# Minibinder variants against a Bacillales ribonuclease H

The binder covered two neighbouring surfaces of ribonuclease H from Bacillales: the edge of a strand near the C-terminus, and a largely nonpolar helical face bordered by acidic residues. Its first strand paired with the target's strand, while its helix and the preceding loop lay against the helical face.

Target sequence, possibly one domain of the protein: MLEIYIDGATLGENGKSAASFIAKNKHVCIEGYTYIGEASNHEAEFHALLFALTTLKDNYQSEILSIRSDSQIVVDTVEKAYTKNSTFLKYYDAIKELMGYFPHVFIKWIPDKENKRADALARKGLLTETTVIQSCS

Starting binder: QNHPFKFGIIKTKKNTYTLYFKDGKFKLKRGKEIKIVDVKMLKNDIAILKLKGYKPLKFTWRPLYSPMANVTIALIRILLKQ

Predicted complex (target, then binder):
Amino acid sequence: MLEIYIDGATLGENGKSAASFIAKNKHVCIEGYTYIGEASNHEAEFHALLFALTTLKDNYQSEILSIRSDSQIVVDTVEKAYTKNSTFLKYYDAIKELMGYFPHVFIKWIPDKENKRADALARKGLLTETTVIQSCS
Amino acid sequence: QNHPFKFGIIKTKKNTYTLYFKDGKFKLKRGKEIKIVDVKMLKNDIAILKLKGYKPLKFTWRPLYSPMANVTIALIRILLKQ
């Protein structure tokens, strides 16, 4: 099982945005951030889930995923397997496809105070406007 | 500085790779070694990535990501298998 923290960061409501993830267990630690251009804060949160799943596909597709997000919209959309918002549906369609490669994917909401490291990584994506993926200690 | 192309970084336990775009090509640097990353678009947002010494990777090109981000994410899927 991998524990996964995801976060998005956006300047203002619809400015420069970035996404991050941290995936870890007893033996594995992988993290990253990616600049995504201009997006809404909600889009950045969906991007973070897409980024994590896209990166973990192939090498970790035998793992059960336990995802933590401070975005209620992302958590609700994934738990309900439904959104009527056409913008979020585009992200969810890609996310649903990717989730099918893993045995099980669980998601839960967490307070932003419990997601500080993922927030710091997403803000690095904003500041650097790059994509970085790395092993963590 | 904000350039039209940004670079990507991949850090594994043993290696640090820098992906950059120069002279019309994606290039992957590890220490002093530089390899060309060949990326071709196929039909329906499918791309194929070729890197010398690795099996070709077909992957879904995500228009929501920049070209640099697409190639960086695809490369991590190959490089972590080592």

All structures and outcomes here were computed predictions, with no experiment behind them. Each design carried mutations in the binder and was compared with the template, meaning the best design up to that point.

## 1. Ile76Ala

With Ile76Ala, the complex was predicted to form far less readily. In the binder's helix, Ile76 had rested against target Thr55 and Ile133, bridging the two surfaces. The alanine variant had no reliable pose, perhaps because a lone methyl group left that junction underfilled in this template.

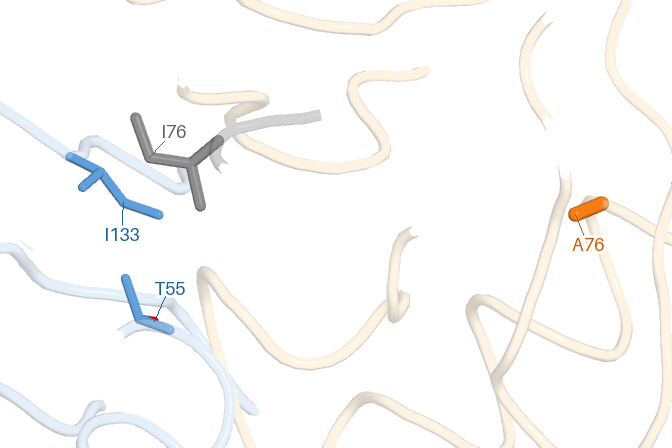
Ile76Ala overlaid on the template's pose near target Thr55 and Ile133, with the old side chain gray, the new one orange and target residues blue. These views use one predicted model apiece and draw its polar contacts as dashes; some don't hold up in repeat predictions, and the text doesn't count them.

## 2. Leu57His/Ile73Gln/Ile76Asp

For predicted binding, Leu57His/Ile73Gln/Ile76Asp was very harmful. Binder Leu57, in a strand, had only grazed target Asp58, but the two helix isoleucines had covered target Phe51, Thr54, Thr55 and Ile133. No dependable complex emerged. Burying an amide and a charge there was probably costly, although the three effects were not separated.

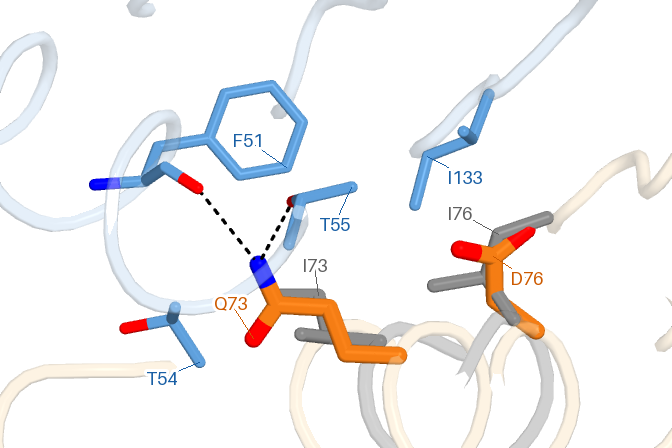
Ile73Gln and Ile76Asp with target Phe51, Thr54, Thr55 and Ile133.

## 3. Leu64Val

Once Leu64Val was in the sequence, predicted affinity was lower. The loop leucine had leaned on target Tyr91, and with valine the binder's placement became uncertain. Valine is also nonpolar, but it is shorter and may have lacked the reach.

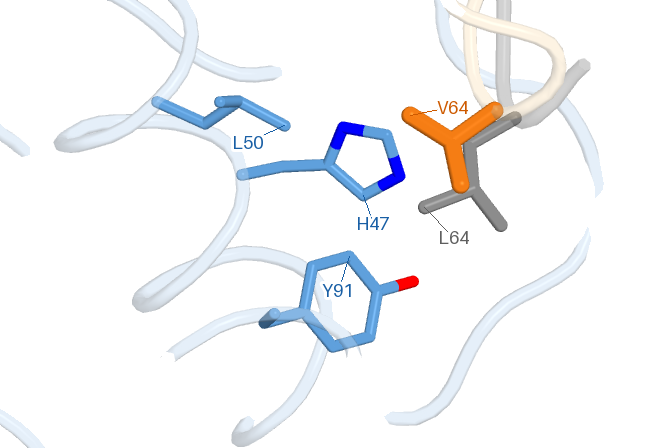
Leu64Val with target His47, Leu50 and Tyr91.

## 4. Ile9Val/Tyr65Phe

On this prediction, Ile9Val/Tyr65Phe made binding much stronger, and the design became the template. In the binder's first strand, Val9 kept isoleucine's backbone hydrogen bonds to target Thr131 and Ile133 and its contact with Val132.

The loop tyrosine had touched target Ile36, His47 and Leu50 and hydrogen-bonded to the backbone of Phe51. Phenylalanine instead nestled among target His47, Leu50, Phe51 and Thr54. A ring without a hydroxyl plausibly suited this site better, though this design alone could not assign the credit.

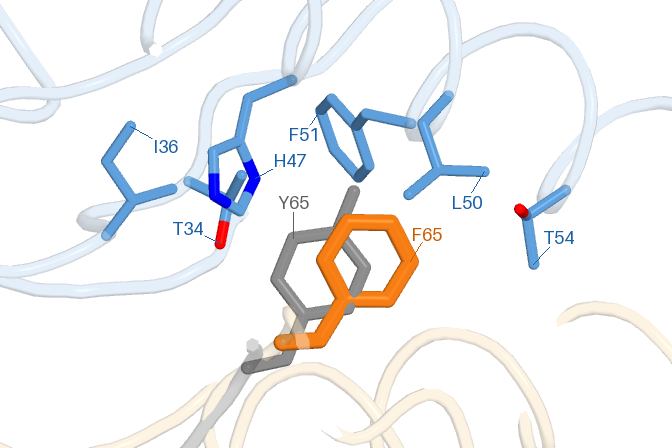
Tyr65Phe with target Ile36, His47, Leu50, Phe51 and Thr54.

## 5. Lys6Asn/Lys81Asp

For Lys6Asn/Lys81Asp, the direction of predicted binding was steeply downward. Binder Lys6, in a loop, had brushed target Glu129, and Lys81, at the helix end, had brushed target Asn59. Such light contacts hardly explained why no convincing pose remained, though lost positive charge near an acidic surface may have contributed.

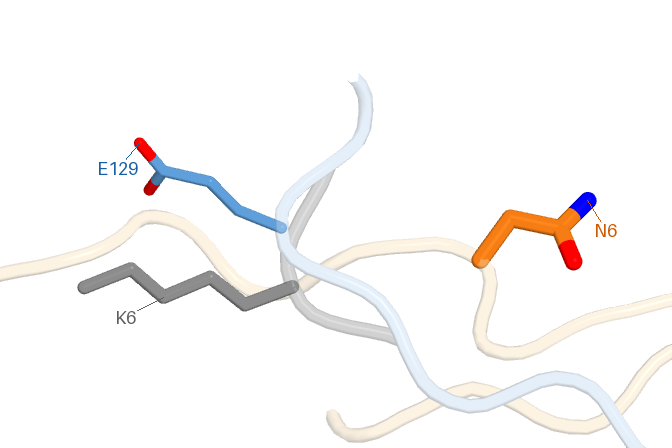
Lys6Asn overlaid on the template's pose beside target Glu129.

## 6. Arg62Tyr/Leu64Pro

When Arg62Tyr/Leu64Pro was introduced, the modelled complex was weaker. The loop arginine had formed a salt bridge with target Glu97 and touched Leu98, whereas tyrosine found no lasting partner. Proline gave up leucine's packing against target Leu50 and Tyr91 and only skimmed His47. New contacts from binder Pro4 to target Tyr35 and binder Leu80 to target Ile30 apparently did not compensate.

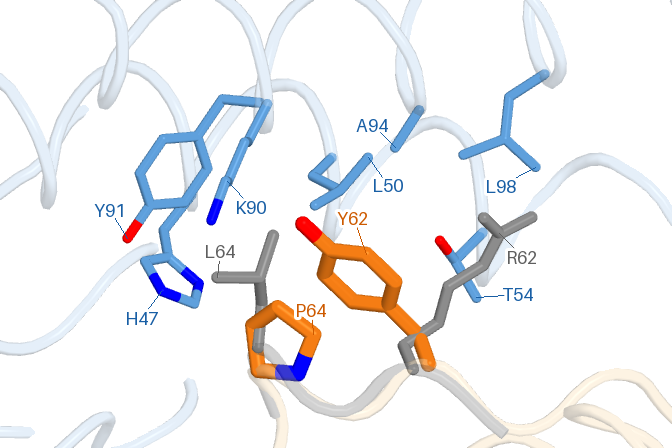
Arg62Tyr/Leu64Pro with target His47, Leu50, Tyr91 and Leu98.

## 7. Thr12Gln/Arg77His

With Thr12Gln/Arg77His, the complex was expected to form much less readily. The loop threonine had scarcely reached target Ser135, while the helix arginine had made a salt bridge with target Asp58. The variant could not be placed reliably. Histidine, shorter and mostly neutral, was the likelier cause, but was not tested alone.

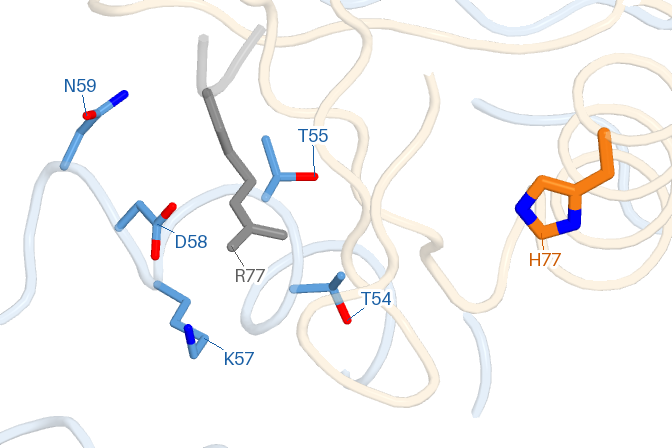
Arg77His overlaid on the template's pose near target Lys57, Asp58 and Asn59.

## 8. Val9Met/Phe65Met

Val9Met/Phe65Met was severely harmful to computed binding. Valine had paired with the target's strand and phenylalanine had filled the site around target Leu50 and Phe51, but the variant had no trustworthy pose. Methionine offers neither valine's strand preference nor a flat ring, suggesting that nonpolar character alone was insufficient at one or both positions.

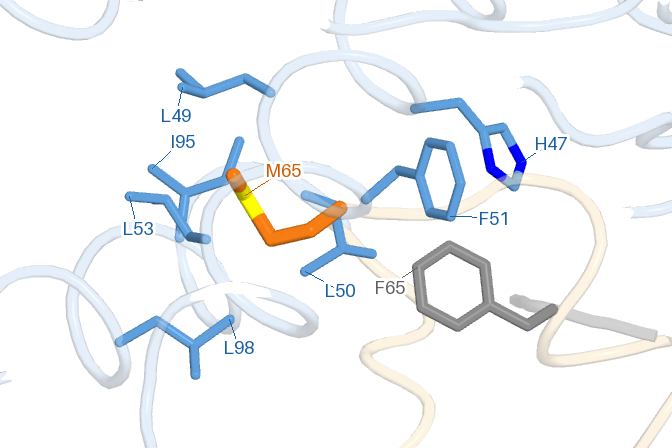
Phe65Met overlaid on the template's pose near target His47, Leu50 and Phe51.

## 9. Phe5Glu

Once Phe5Glu was in place, predicted affinity was higher, and the mutation was carried forward. The loop phenylalanine had only grazed target Glu129. Glutamate lay against target Tyr35 and Thr130 and hydrogen-bonded to both the backbone and side chain of Thr131. These gains seemingly outweighed the loss of binder Phe7's backbone bond to target Thr131 and binder Arg77's salt bridge to target Asp58.

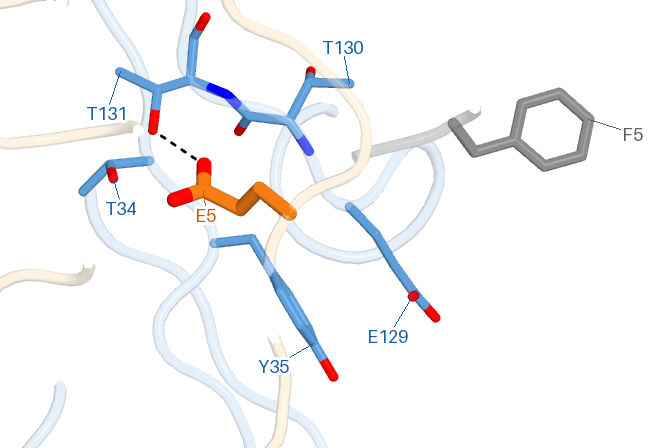
Phe5Glu, with the old binder overlaid on the new pose, near target Tyr35, Glu129, Thr130 and Thr131.

## 10. Phe7Lys/Lys81Asn

On this prediction, Phe7Lys/Lys81Asn made binding stronger, and the design became the template. The loop lysine kept phenylalanine's contact with target Thr130 and regained the backbone bond to Thr131. Binder position 81 lost its faint contact with target Asn59. Longer strand pairing may have helped, but neither mutation was isolated.

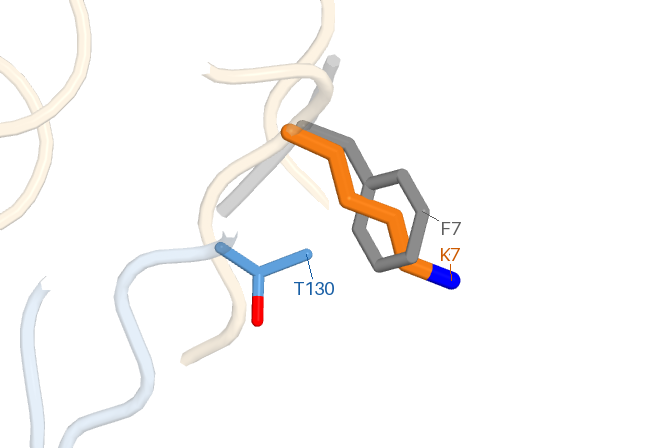
Phe7Lys beside target Thr130.

## 11. Pro4Phe/Thr72Lys

Pro4Phe/Thr72Lys sent predicted binding sharply downward. The loop proline had made no persistent contact, while the helix threonine had sat against target Thr131. No credible pose remained. A long, charged lysine may have crowded the target's strand, or losing proline may have loosened the loop.

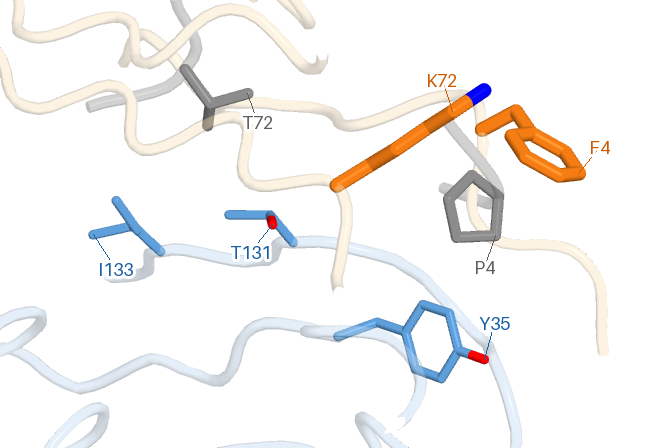
Pro4Phe/Thr72Lys overlaid on the template's pose near target Tyr35, Thr131 and Ile133.

## 12. Glu5Pro

When Glu5Pro was introduced, the modelled complex was about as tight, and the template was retained. Proline lost glutamate's hydrogen bonds to target Thr131 but still rested on Tyr35 and Thr130, and binder Lys6 gained contact with target Glu129. The shared packing therefore seemed more important than the hydrogen bonds.

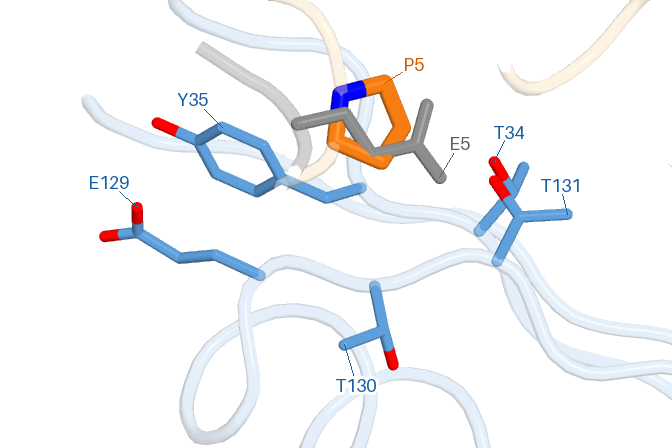
Glu5Pro with target Tyr35, Glu129, Thr130 and Thr131.

## 13. Asn44Asp

With Asn44Asp, the complex was predicted to form about as readily, and the mutation was not kept. Neither residue at this loop position engaged the target, so the added charge presumably had little to act on.

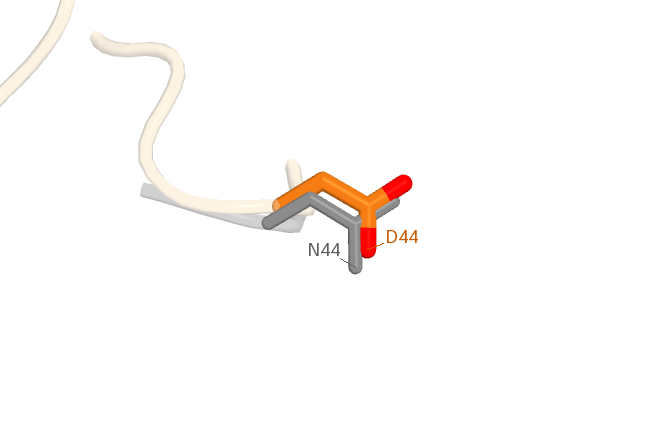
Asn44Asp, with no target residue near enough to draw.

## 14. Val9Asn/Arg77Lys

For predicted binding, Val9Asn/Arg77Lys was very harmful. Valine had lain against target Val132 within the strand pairing, and arginine against target Asp58. The variant had no well-defined pose. Lysine preserved the charge, making asparagine the more drastic chemical change, though either could have contributed.

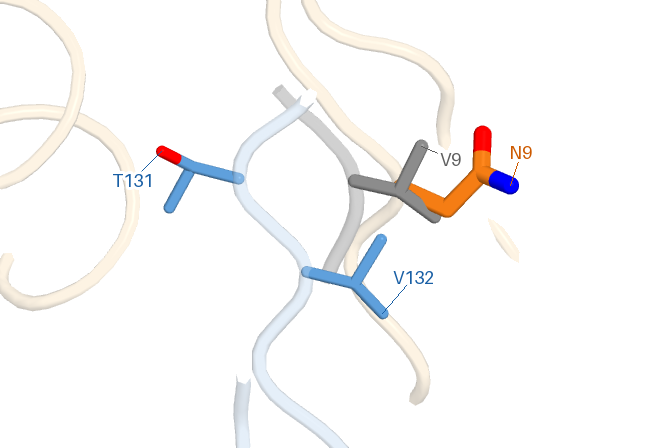
Val9Asn overlaid on the template's pose near target Thr131 and Val132.

## 15. Lys11Leu

Once Lys11Leu was in the sequence, computed affinity was far lower. The strand lysine had made backbone hydrogen bonds with target Ile133 and Ser135 and lain along Gln134. Leucine could in principle make the same bonds, yet no reliable complex emerged. A long side chain with a polar tip may better suit this polar end of the strand.

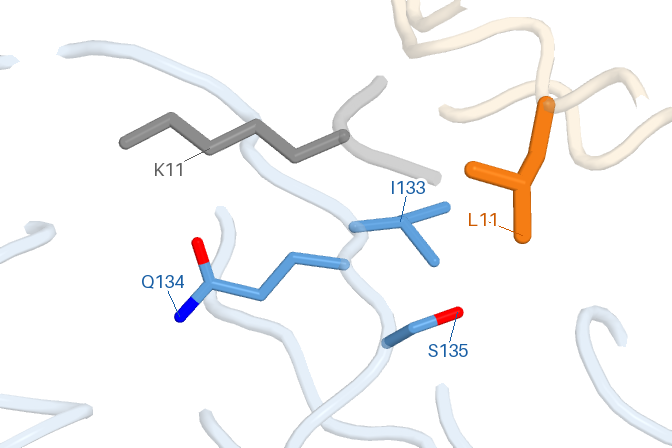
Lys11Leu overlaid on the template's pose near target Ile133, Gln134 and Ser135.

## 16. Pro4Tyr/Arg77Ser

On this prediction, Pro4Tyr/Arg77Ser made binding much weaker. Proline had lacked a steady partner, whereas arginine had reached target Asp58. The variant's placement was uncertain, possibly because serine lacked arginine's length and charge. An aromatic residue at binder position 4, as in design 11, was another possible cause.

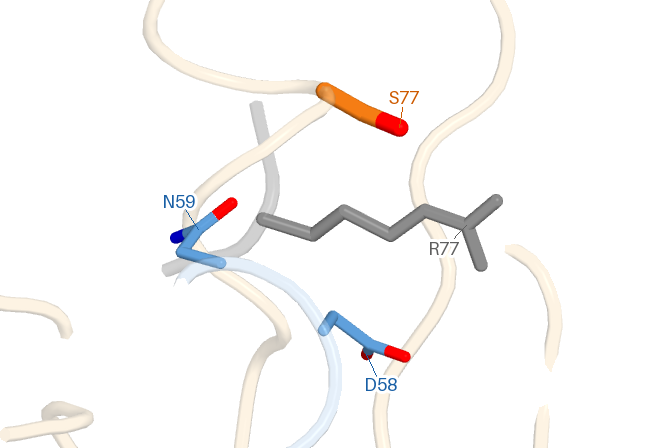
Arg77Ser overlaid on the template's pose near target Asp58 and Asn59.

## 17. Val9Asn

For Val9Asn alone, the direction of predicted binding was steeply downward. Valine's pairing with target Thr131 and Ile133 gave way to an unresolved pose, so this mutation was enough to account for design 14. Asparagine is polar and a poor strand former, and probably undermined both the pairing and the packing against target Val132.

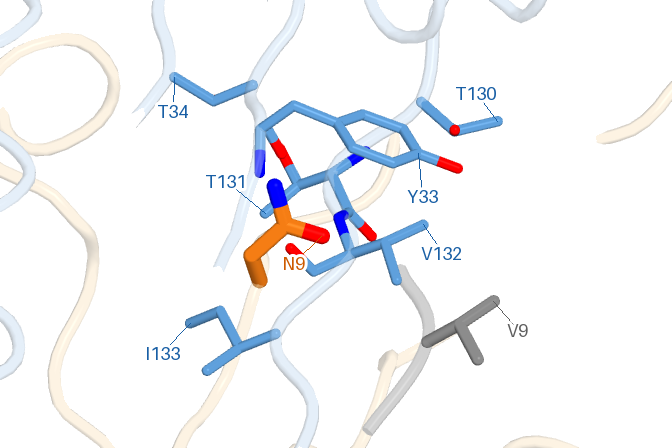
Val9Asn overlaid on the template's pose near target Thr131, Val132 and Ile133.

## 18. Phe65Tyr

When Phe65Tyr was introduced, the modelled complex was far weaker. Tyrosine kept the ring's contacts with target His47, Leu50, Phe51 and Thr54 and added hydrogen bonds to the backbone of Leu50 and Phe51. Those bonds probably failed to repay the cost of removing the hydroxyl from water. This reversal supported Tyr65Phe as a major source of the gain in design 4.

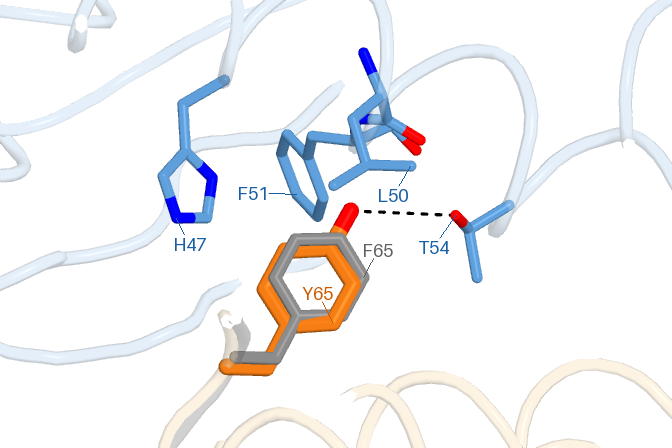
Phe65Tyr with target His47, Leu50, Phe51 and Thr54.

## 19. Glu5Pro/Ala69Thr/Ile76Ala

With Glu5Pro/Ala69Thr/Ile76Ala, the complex was predicted to form more readily, and all three mutations were kept. In the binder's helix, Ala69 had only skimmed target Thr34 and Thr131, whereas threonine hydrogen-bonded to both. Proline again kept glutamate's packing without its hydrogen bonds, and binder Ala76 still touched target Ile133.

Elsewhere, binder Ile73 gained contact with target Ile133, binder Lys6 met target Glu129, and binder Arg77 made a backbone hydrogen bond to target Asn59. Binder Leu80 lost contact with target Tyr60.

Glu5Pro alone had been neutral and Ile76Ala very harmful in the starting binder, so Ala69Thr was the likeliest contributor, though it was never isolated. The added contacts nearby may have made a large residue at position 76 dispensable.

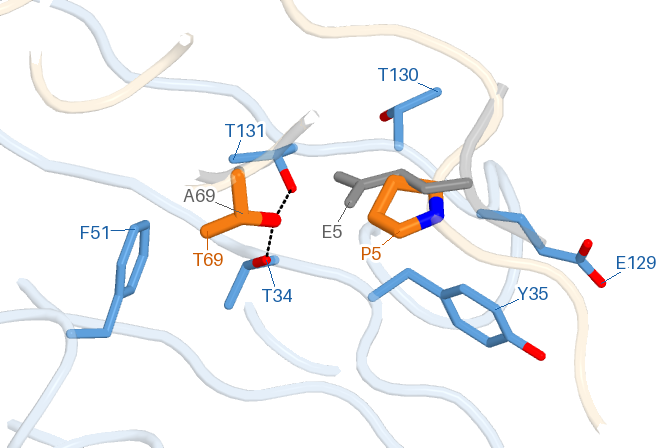
Glu5Pro and Ala69Thr with target Thr34, Tyr35, Thr130 and Thr131.

## The resulting binder

Design 19 was the best overall, with a confidently modelled interface and far better predicted binding than the start. It carried Phe5Pro/Phe7Lys/Ile9Val/Tyr65Phe/Ala69Thr/Ile76Ala/Lys81Asn.

Final sequence: QNHPPKKGVIKTKKNTYTLYFKDGKFKLKRGKEIKIVDVKMLKNDIAILKLKGYKPLKFTWRPLFSPMTNVTIALARILLNQ

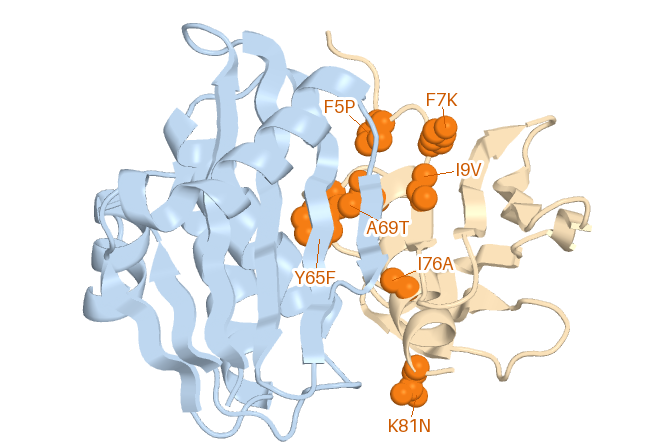
The whole final complex, with the target pale blue, the binder pale orange and side chains that differ from the start as orange spheres.

## What the target wanted from a binder

Along the target's strand, the predictions favored backbone pairing through binder positions 7, 9 and 11, with a β-branched nonpolar residue at 9 and lysine over leucine at 11. Glutamate or proline at 5 covered target Tyr35 and Thr130, and threonines at 69 and 72 met target Thr131.

On the helical face, they favored phenylalanine at binder position 65, flanked by Leu64 and Ile73. Arginines at 62 and 77 complemented target Glu97 and Asp58, although these, like positions 69, 72 and 73, were changed only in combinations.

The changes to avoid, on these predictions, were asparagine at 9, a ring hydroxyl at 65, a shorter side chain at 64 and probably polar residues at 73 and 76. Alanine at 76 was tolerated only in a binder with more supporting contacts around it.